Reshaping a minibinder for nicotinate-nucleotide pyrophosphorylase

The target is a probable nicotinate-nucleotide pyrophosphorylase [carboxylating] from Pseudomonadota.

Target sequence: MISQLKDTIYSNVYHSLQEDMVADDITAALIPPERQAIARVICRENATICGRLWFDEVFHQLDPSIQLNWQVKEGERVLPNQEIVQLKGCARNLLTGERCALNFLQTLSGTASISAYYTNLVKDLPVKLLDTRKTLPGLRLAQKYAVKIGGCFNHRLGLHDAFLIKENHIAACGGIKESVATARAIAPNKPIEMEVESIEEFREAKAAGVDTVMLDNFSLTTLRETVLLNKSLGGKSLWLEASGGITEKNLLTIAATGVDYISIGALTKNCKAVDLSMGFIKAK

Starting minibinder: HSEESSRRREKQLRRRIRRLREKIFEALEEALDMEDAMERRRRRRGRNDDDDEDERDFLRDRRQIRELIEKLEEELLDAQDELNRLRRRRRH

The predicted pose of the binder on its target:
């Protein structure tokens, strides 16, 4: 995991700087090359700050002599008009890196903030809120990191990480039993989750020995029934995950059914960048 | 002489800040990996097959990493403050 997060931060930042053509910032050339400045970043709304590592990496790749004095911790909640970091160094390089650095901090803080909002809605319930693979292209690991910073949990990181067996996989394998047996043979230590569309399929999945069942777009009545059935049947009690159509309006009602997990595409798909700005406080 | 000594101290502080950043990063990754591994063991173990010893070990280790991160973050802020004070003196 250490090399994977470090490598993704490096790659994300490298490609963002290349996209912005930072070697050819013609507007920064207006400023004398020896000019030094102090800049600050202000958050203009309530937010959970996330993305310090990406922000730092932007300036590290541009000019490692730039100094960053963070005044908030990763995951810290901040108020409108709060200063979160001061930067000191070459004025040209501060301006050249500004947008790329803010883009990461704004976007990841957005994901952490929505995750913290949902976490707070269910703080008195034992349910765990999961992200999905509905991430911004190229930012999978960054967004899943921000989800955890906000207090939610990660579903599988990608297709390699765990089995999620769906109707088409079942048909191609020749049935639920066959698909589970094959999955155990391929990777005995990987969790098996099966998506079911009815209580009948739930019973088959339970008999086949899966670890988790995804209850996709189940009604509240059917969710409650499945929770009770899971408790009353003998054998292995399964983890239950509710999925599909989850919003802030229905979250508490679904959480109250007794499911163990709720997956929420909105944590990563519904991207709202936090309103940040950087400005010079001293230039010399 | 005084200028040279100040520049050497500044270079030392920048190197320390870099190393502290690396240590915080490593501790954060370890904490995230430990949480993922605990959750994966829990899901594979089943709802009714609890492991209280595993849970106690996890909670203890998580607390230790959180305390380490807090200590490292305090050291980083202190080093940054010292660097800022040193640079203010040079500008006058």

Every structure and outcome here is a computed prediction, and none has been checked by experiment.

Problem: What happens with the binder replacements R42F, in helix 1, and Q80M, in helix 2?

Solution: The design ranks worse, so the start remains the reference. Originally, R42 lies against target W239 and Q80 hydrogen-bonds to the backbone of target L68. Methionine's side chain cannot donate such a bond, but the variant's placement is too uncertain to establish a cause.

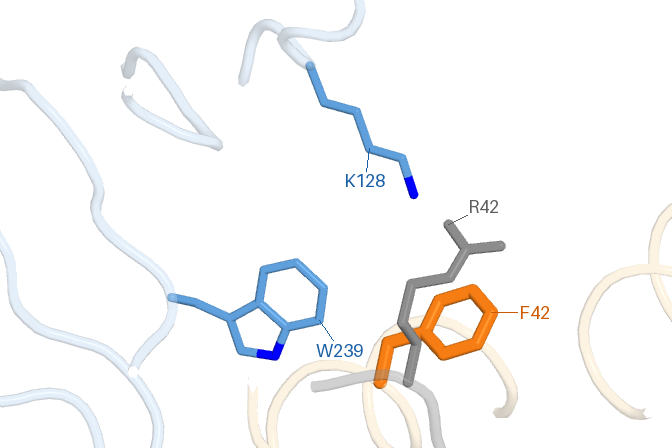
R42F beside target K128 and W239, with the old side chain gray, the new one orange and target residues blue. In every panel, a dashed line is a polar contact in that particular model; the description keeps to bonds found in a majority of the models.

Problem: How do F25L and L32F, both in helix 1, fare?

Solution: Computed binding goes up, and this becomes the reference. The smaller L25 keeps target L5 and K6 but gives up I9 and L53. F32 retains target Y145 and K148 and adds I2. Its larger ring may fill that patch better, though either replacement could be responsible.

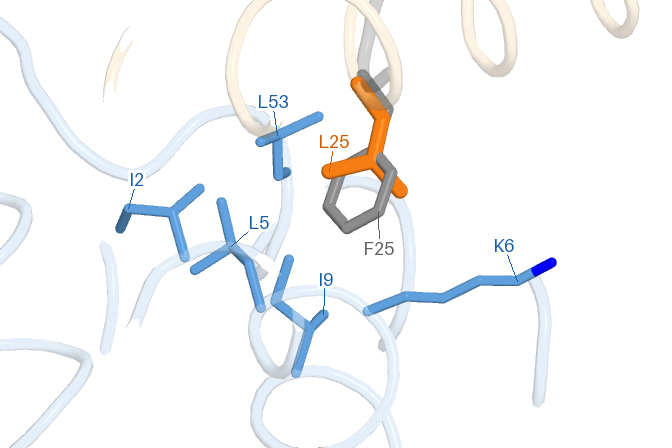
F25L among target I2, L5, K6, I9 and L53.

Problem: What about R47W in the connecting loop, with E73D in helix 2?

Solution: This variant ranks far worse. R47 rests on target S237, L238 and W239 and forms a salt bridge with D260, while binder E73 pairs with target R52. Tryptophan cannot supply arginine's positive charge, a plausible cost, but the variant has no reliable placement to inspect.

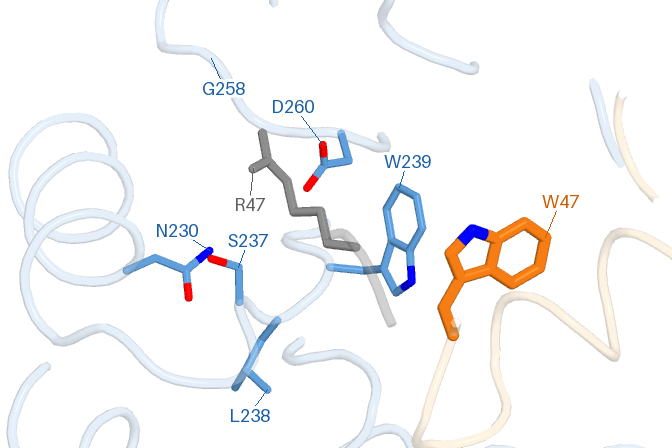
R47W overlaid on the reference pose, near target N230, S237, W239 and D260.

Problem: Does helix 2 suit two methionines, L77M and N84M?

Solution: The pair is predicted to bind more tightly and is kept. L77 only grazes the target, whereas M77 settles against its V72 and K73. M84 trades hydrogen bonds to target Q67 and K88 for packing on N69. Flexible nonpolar chains may fit this surface more closely.

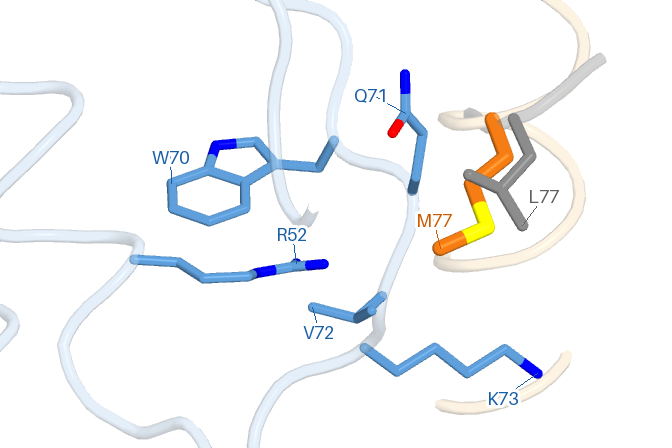
L77M beside target W70, Q71, V72 and K73.

Problem: What do E26D, L76R and D81R do together?

Solution: Computed binding goes down. D26 gains a salt bridge to target K6, but neither new arginine finds much to hold. Binder R21 switches from target D56 to E57, and binder D36 loses its bridge to target K148. The added charge pairs apparently do not offset the other changes.

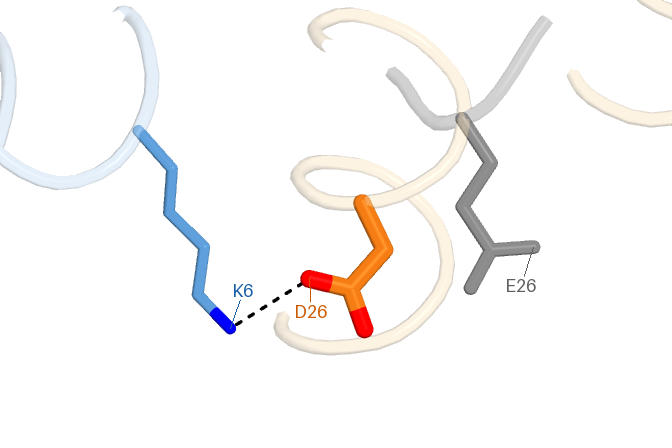
E26D next to target K6.

Problem: How does helix 2 respond to D81W and L83M?

Solution: The design is less likely to bind, by the model. W81 finds no lasting partner, and M83 simply takes over leucine's contact with target Q67. Binder M77 also loses target V72. The extra bulk seems to buy no packing.

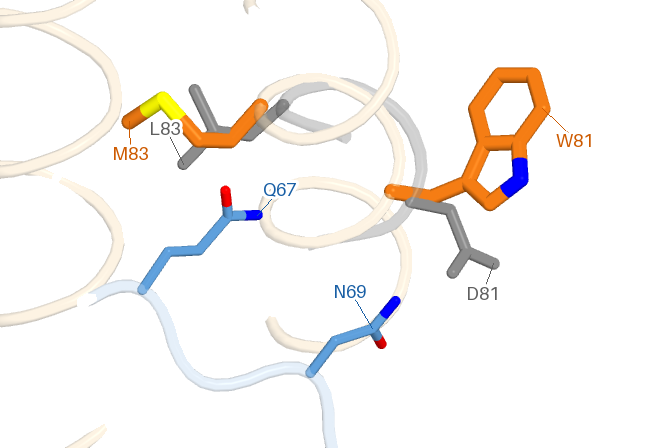
L83M and D81W near target Q67 and N69.

Problem: What follows from F32D and E39Q in helix 1?

Solution: Predicted binding is far weaker. D32 forms a salt bridge with target K148 but loses the ring's packing on Y145. Neutral Q39 gives up a salt bridge to target K128 and a hydrogen bond to Y261. Either loss could matter, and this round cannot separate them.

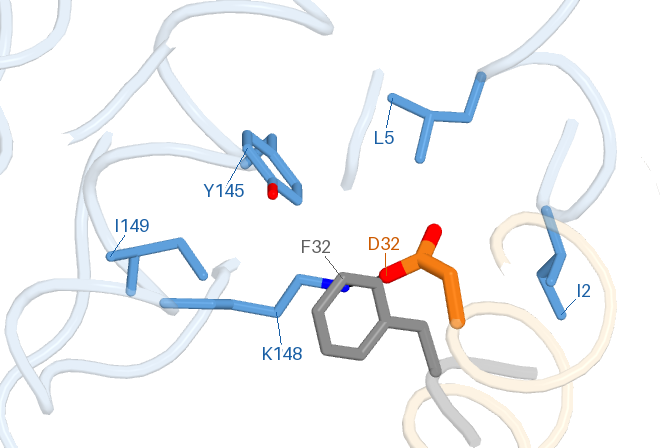
F32D among target I2, L5, Y145 and K148.

Problem: Where do R43A, E73D and R87S leave the design?

Solution: It ranks better, and all three join the reference. A43 still touches target P191, without arginine's bridge to E193. D73 keeps the pairing with target R52. S87 hydrogen-bonds to target Q67 and K88 and removes a positive charge beside that lysine. Relieved repulsion may help, though no replacement is tested alone.

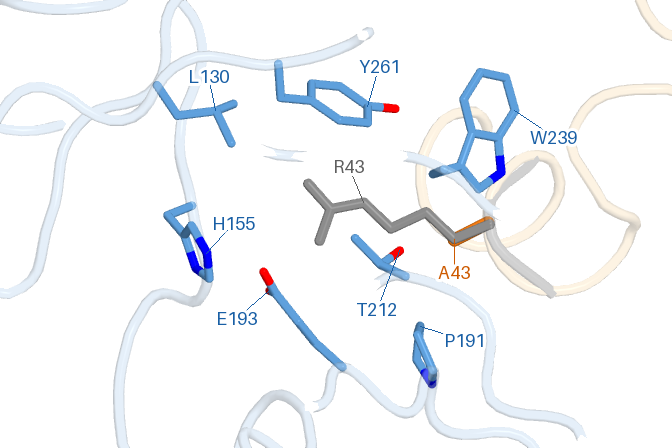
R43A near target P191, E193, W239 and Y261.

Problem: What is the effect of D36S with L76R?

Solution: The ranking is about the same, and the reference stays. S36 loses the salt bridge to target K148, while R76 puts a like charge near target R52. Both seem tolerable, the first perhaps because binder E35 also pairs with that lysine in the reference.

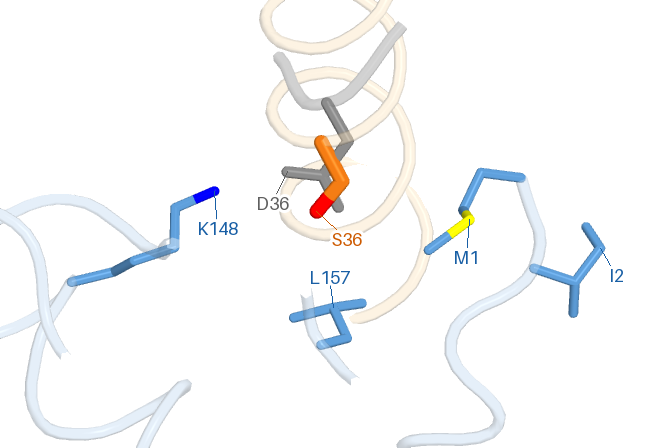
D36S beside target M1, I2, K148 and L157.

Problem: How do L25F, E29V and R47A work out?

Solution: The variant is predicted to bind more weakly. F25 regains target I9 and L53, but V29 loses a hydrogen bond to the backbone of target K6. A47 holds its backbone bond to target S237 while dropping the D260 salt bridge. The lost polar contacts may outweigh the added packing.

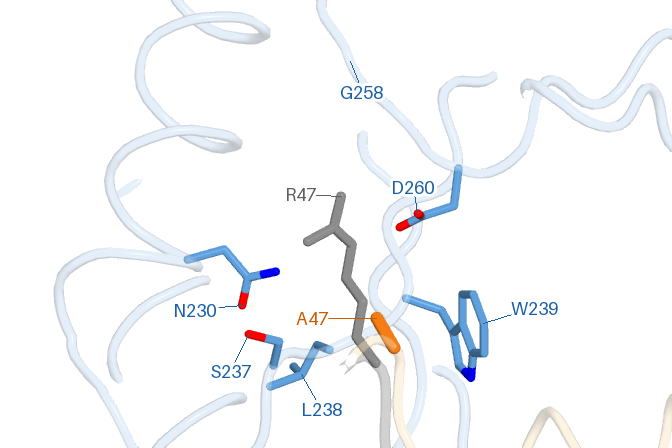
R47A beside target S237, L238, W239 and D260.

Problem: What comes of R14M, L25K and E70D?

Solution: Computed binding is essentially unchanged, and none is kept. M14 loses a hydrogen bond to the backbone of target S65, and the shorter D70 no longer pairs with target K73. K25 adds a salt bridge to target E57, so gains and losses may cancel.

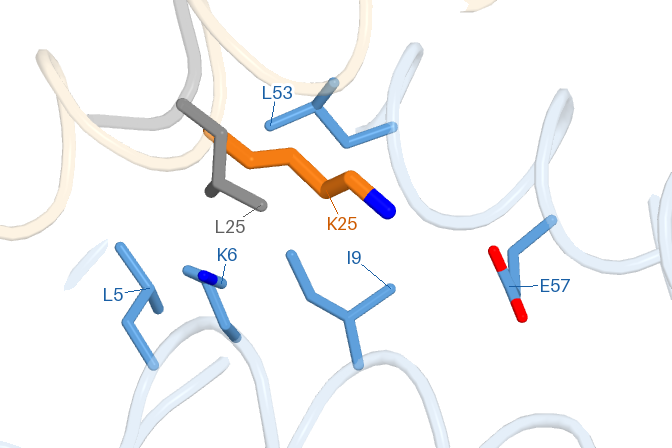
L25K among target L5, K6, L53 and E57.

Problem: And if E29V is combined with L76R?

Solution: Computed binding drops sharply. V29 still touches target I2 and L5 but lacks the bond to K6, and binder Q80 loses its bonds to the backbone of target L68 and W70. R76 again neighbors target R52. Since that was tolerated alongside D36S, valine is the likelier cause.

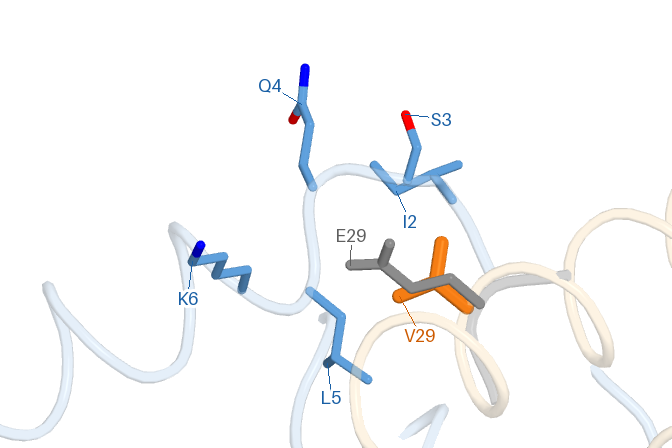
E29V beside target I2, S3, L5 and K6.

Problem: How do E29D, D81Q and L83I compare with the reference?

Solution: They rank worse. Q81 and I83 contact the target much as their predecessors do. D29 keeps the charge, but bonds to the backbone of target L5 instead of K6 and stops packing against I2 and L5. This suggests glutamate's length matters.

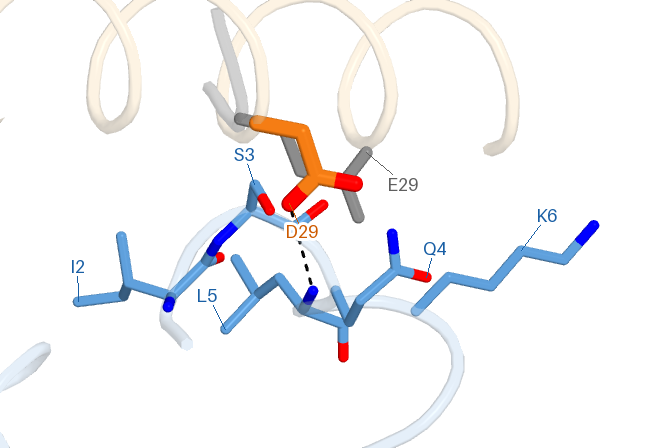
E29D beside target I2, S3, L5 and K6.

Problem: What do R42W and A43R do, late in helix 1?

Solution: The ranking holds roughly level, so the reference stands. W42 removes a like charge near target K128 and preserves the bond from its own backbone to target W239. R43 adds packing on target W239 and Y261. The contacts do not explain why these apparent gains bring no benefit.

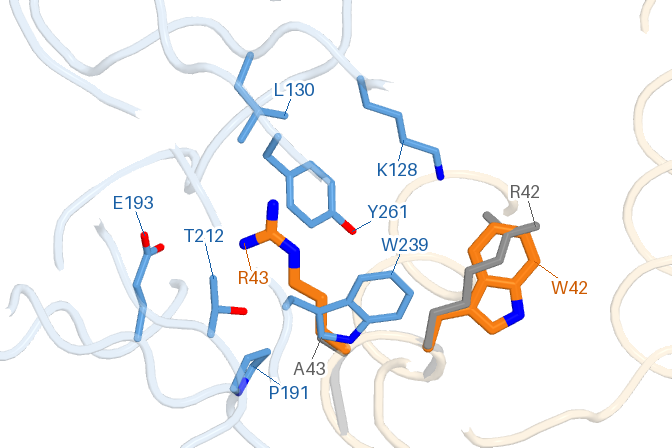
A43R and R42W near target K128, P191, W239 and Y261.

Problem: Does swapping acid lengths through D33E, E35D and D73E matter?

Solution: Predicted binding hardly moves, and the swaps are dropped. E33 stays at the fringe, D35 still pairs with target K148, and E73 with target R52. At binder positions 35 and 73, either acid seems to serve.

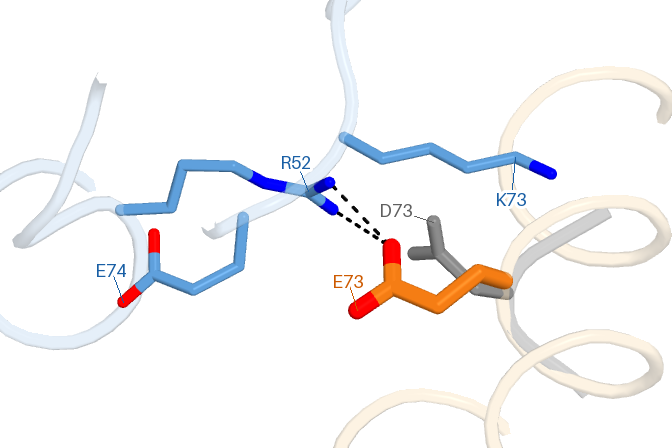
D73E near target R52, K73 and E74.

The best design comes from round eight and ranks far better than the start, with a confidently predicted interface. It carries F25L, L32F, R43A, E73D, L77M, N84M and R87S.

Final sequence: HSEESSRRREKQLRRRIRRLREKILEALEEAFDMEDAMERRRARRGRNDDDDEDERDFLRDRRQIRELIEKLDEELMDAQDELMRLSRRRRH

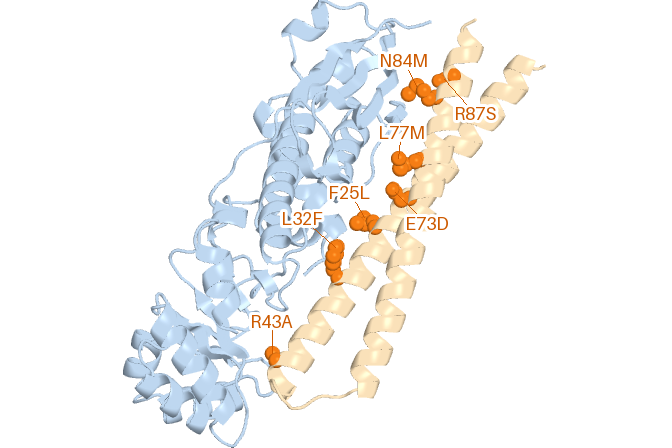
The final complex, with the target pale blue, the binder pale orange and side chains that differ from the start as orange spheres.

On binder helix 1, the predictions favor a full-length glutamate at 29 against the target's N-terminal backbone, an aromatic ring at 32 against target Y145 and K148, and an acid at 39 for target K128. In the loop, they favor arginine at 47, paired with target D260.

On helix 2, they favor either acid at 73, methionines at 77 and 84, glutamine at 80 to bond the target's strand, and a small polar residue at 87 beside target K88. Because replacements came in groups, each preference is an inference. The predictions argue against shortening binder E29, making position 32 acidic while neutralizing 39, removing the charge at 47, or adding bulk at 81.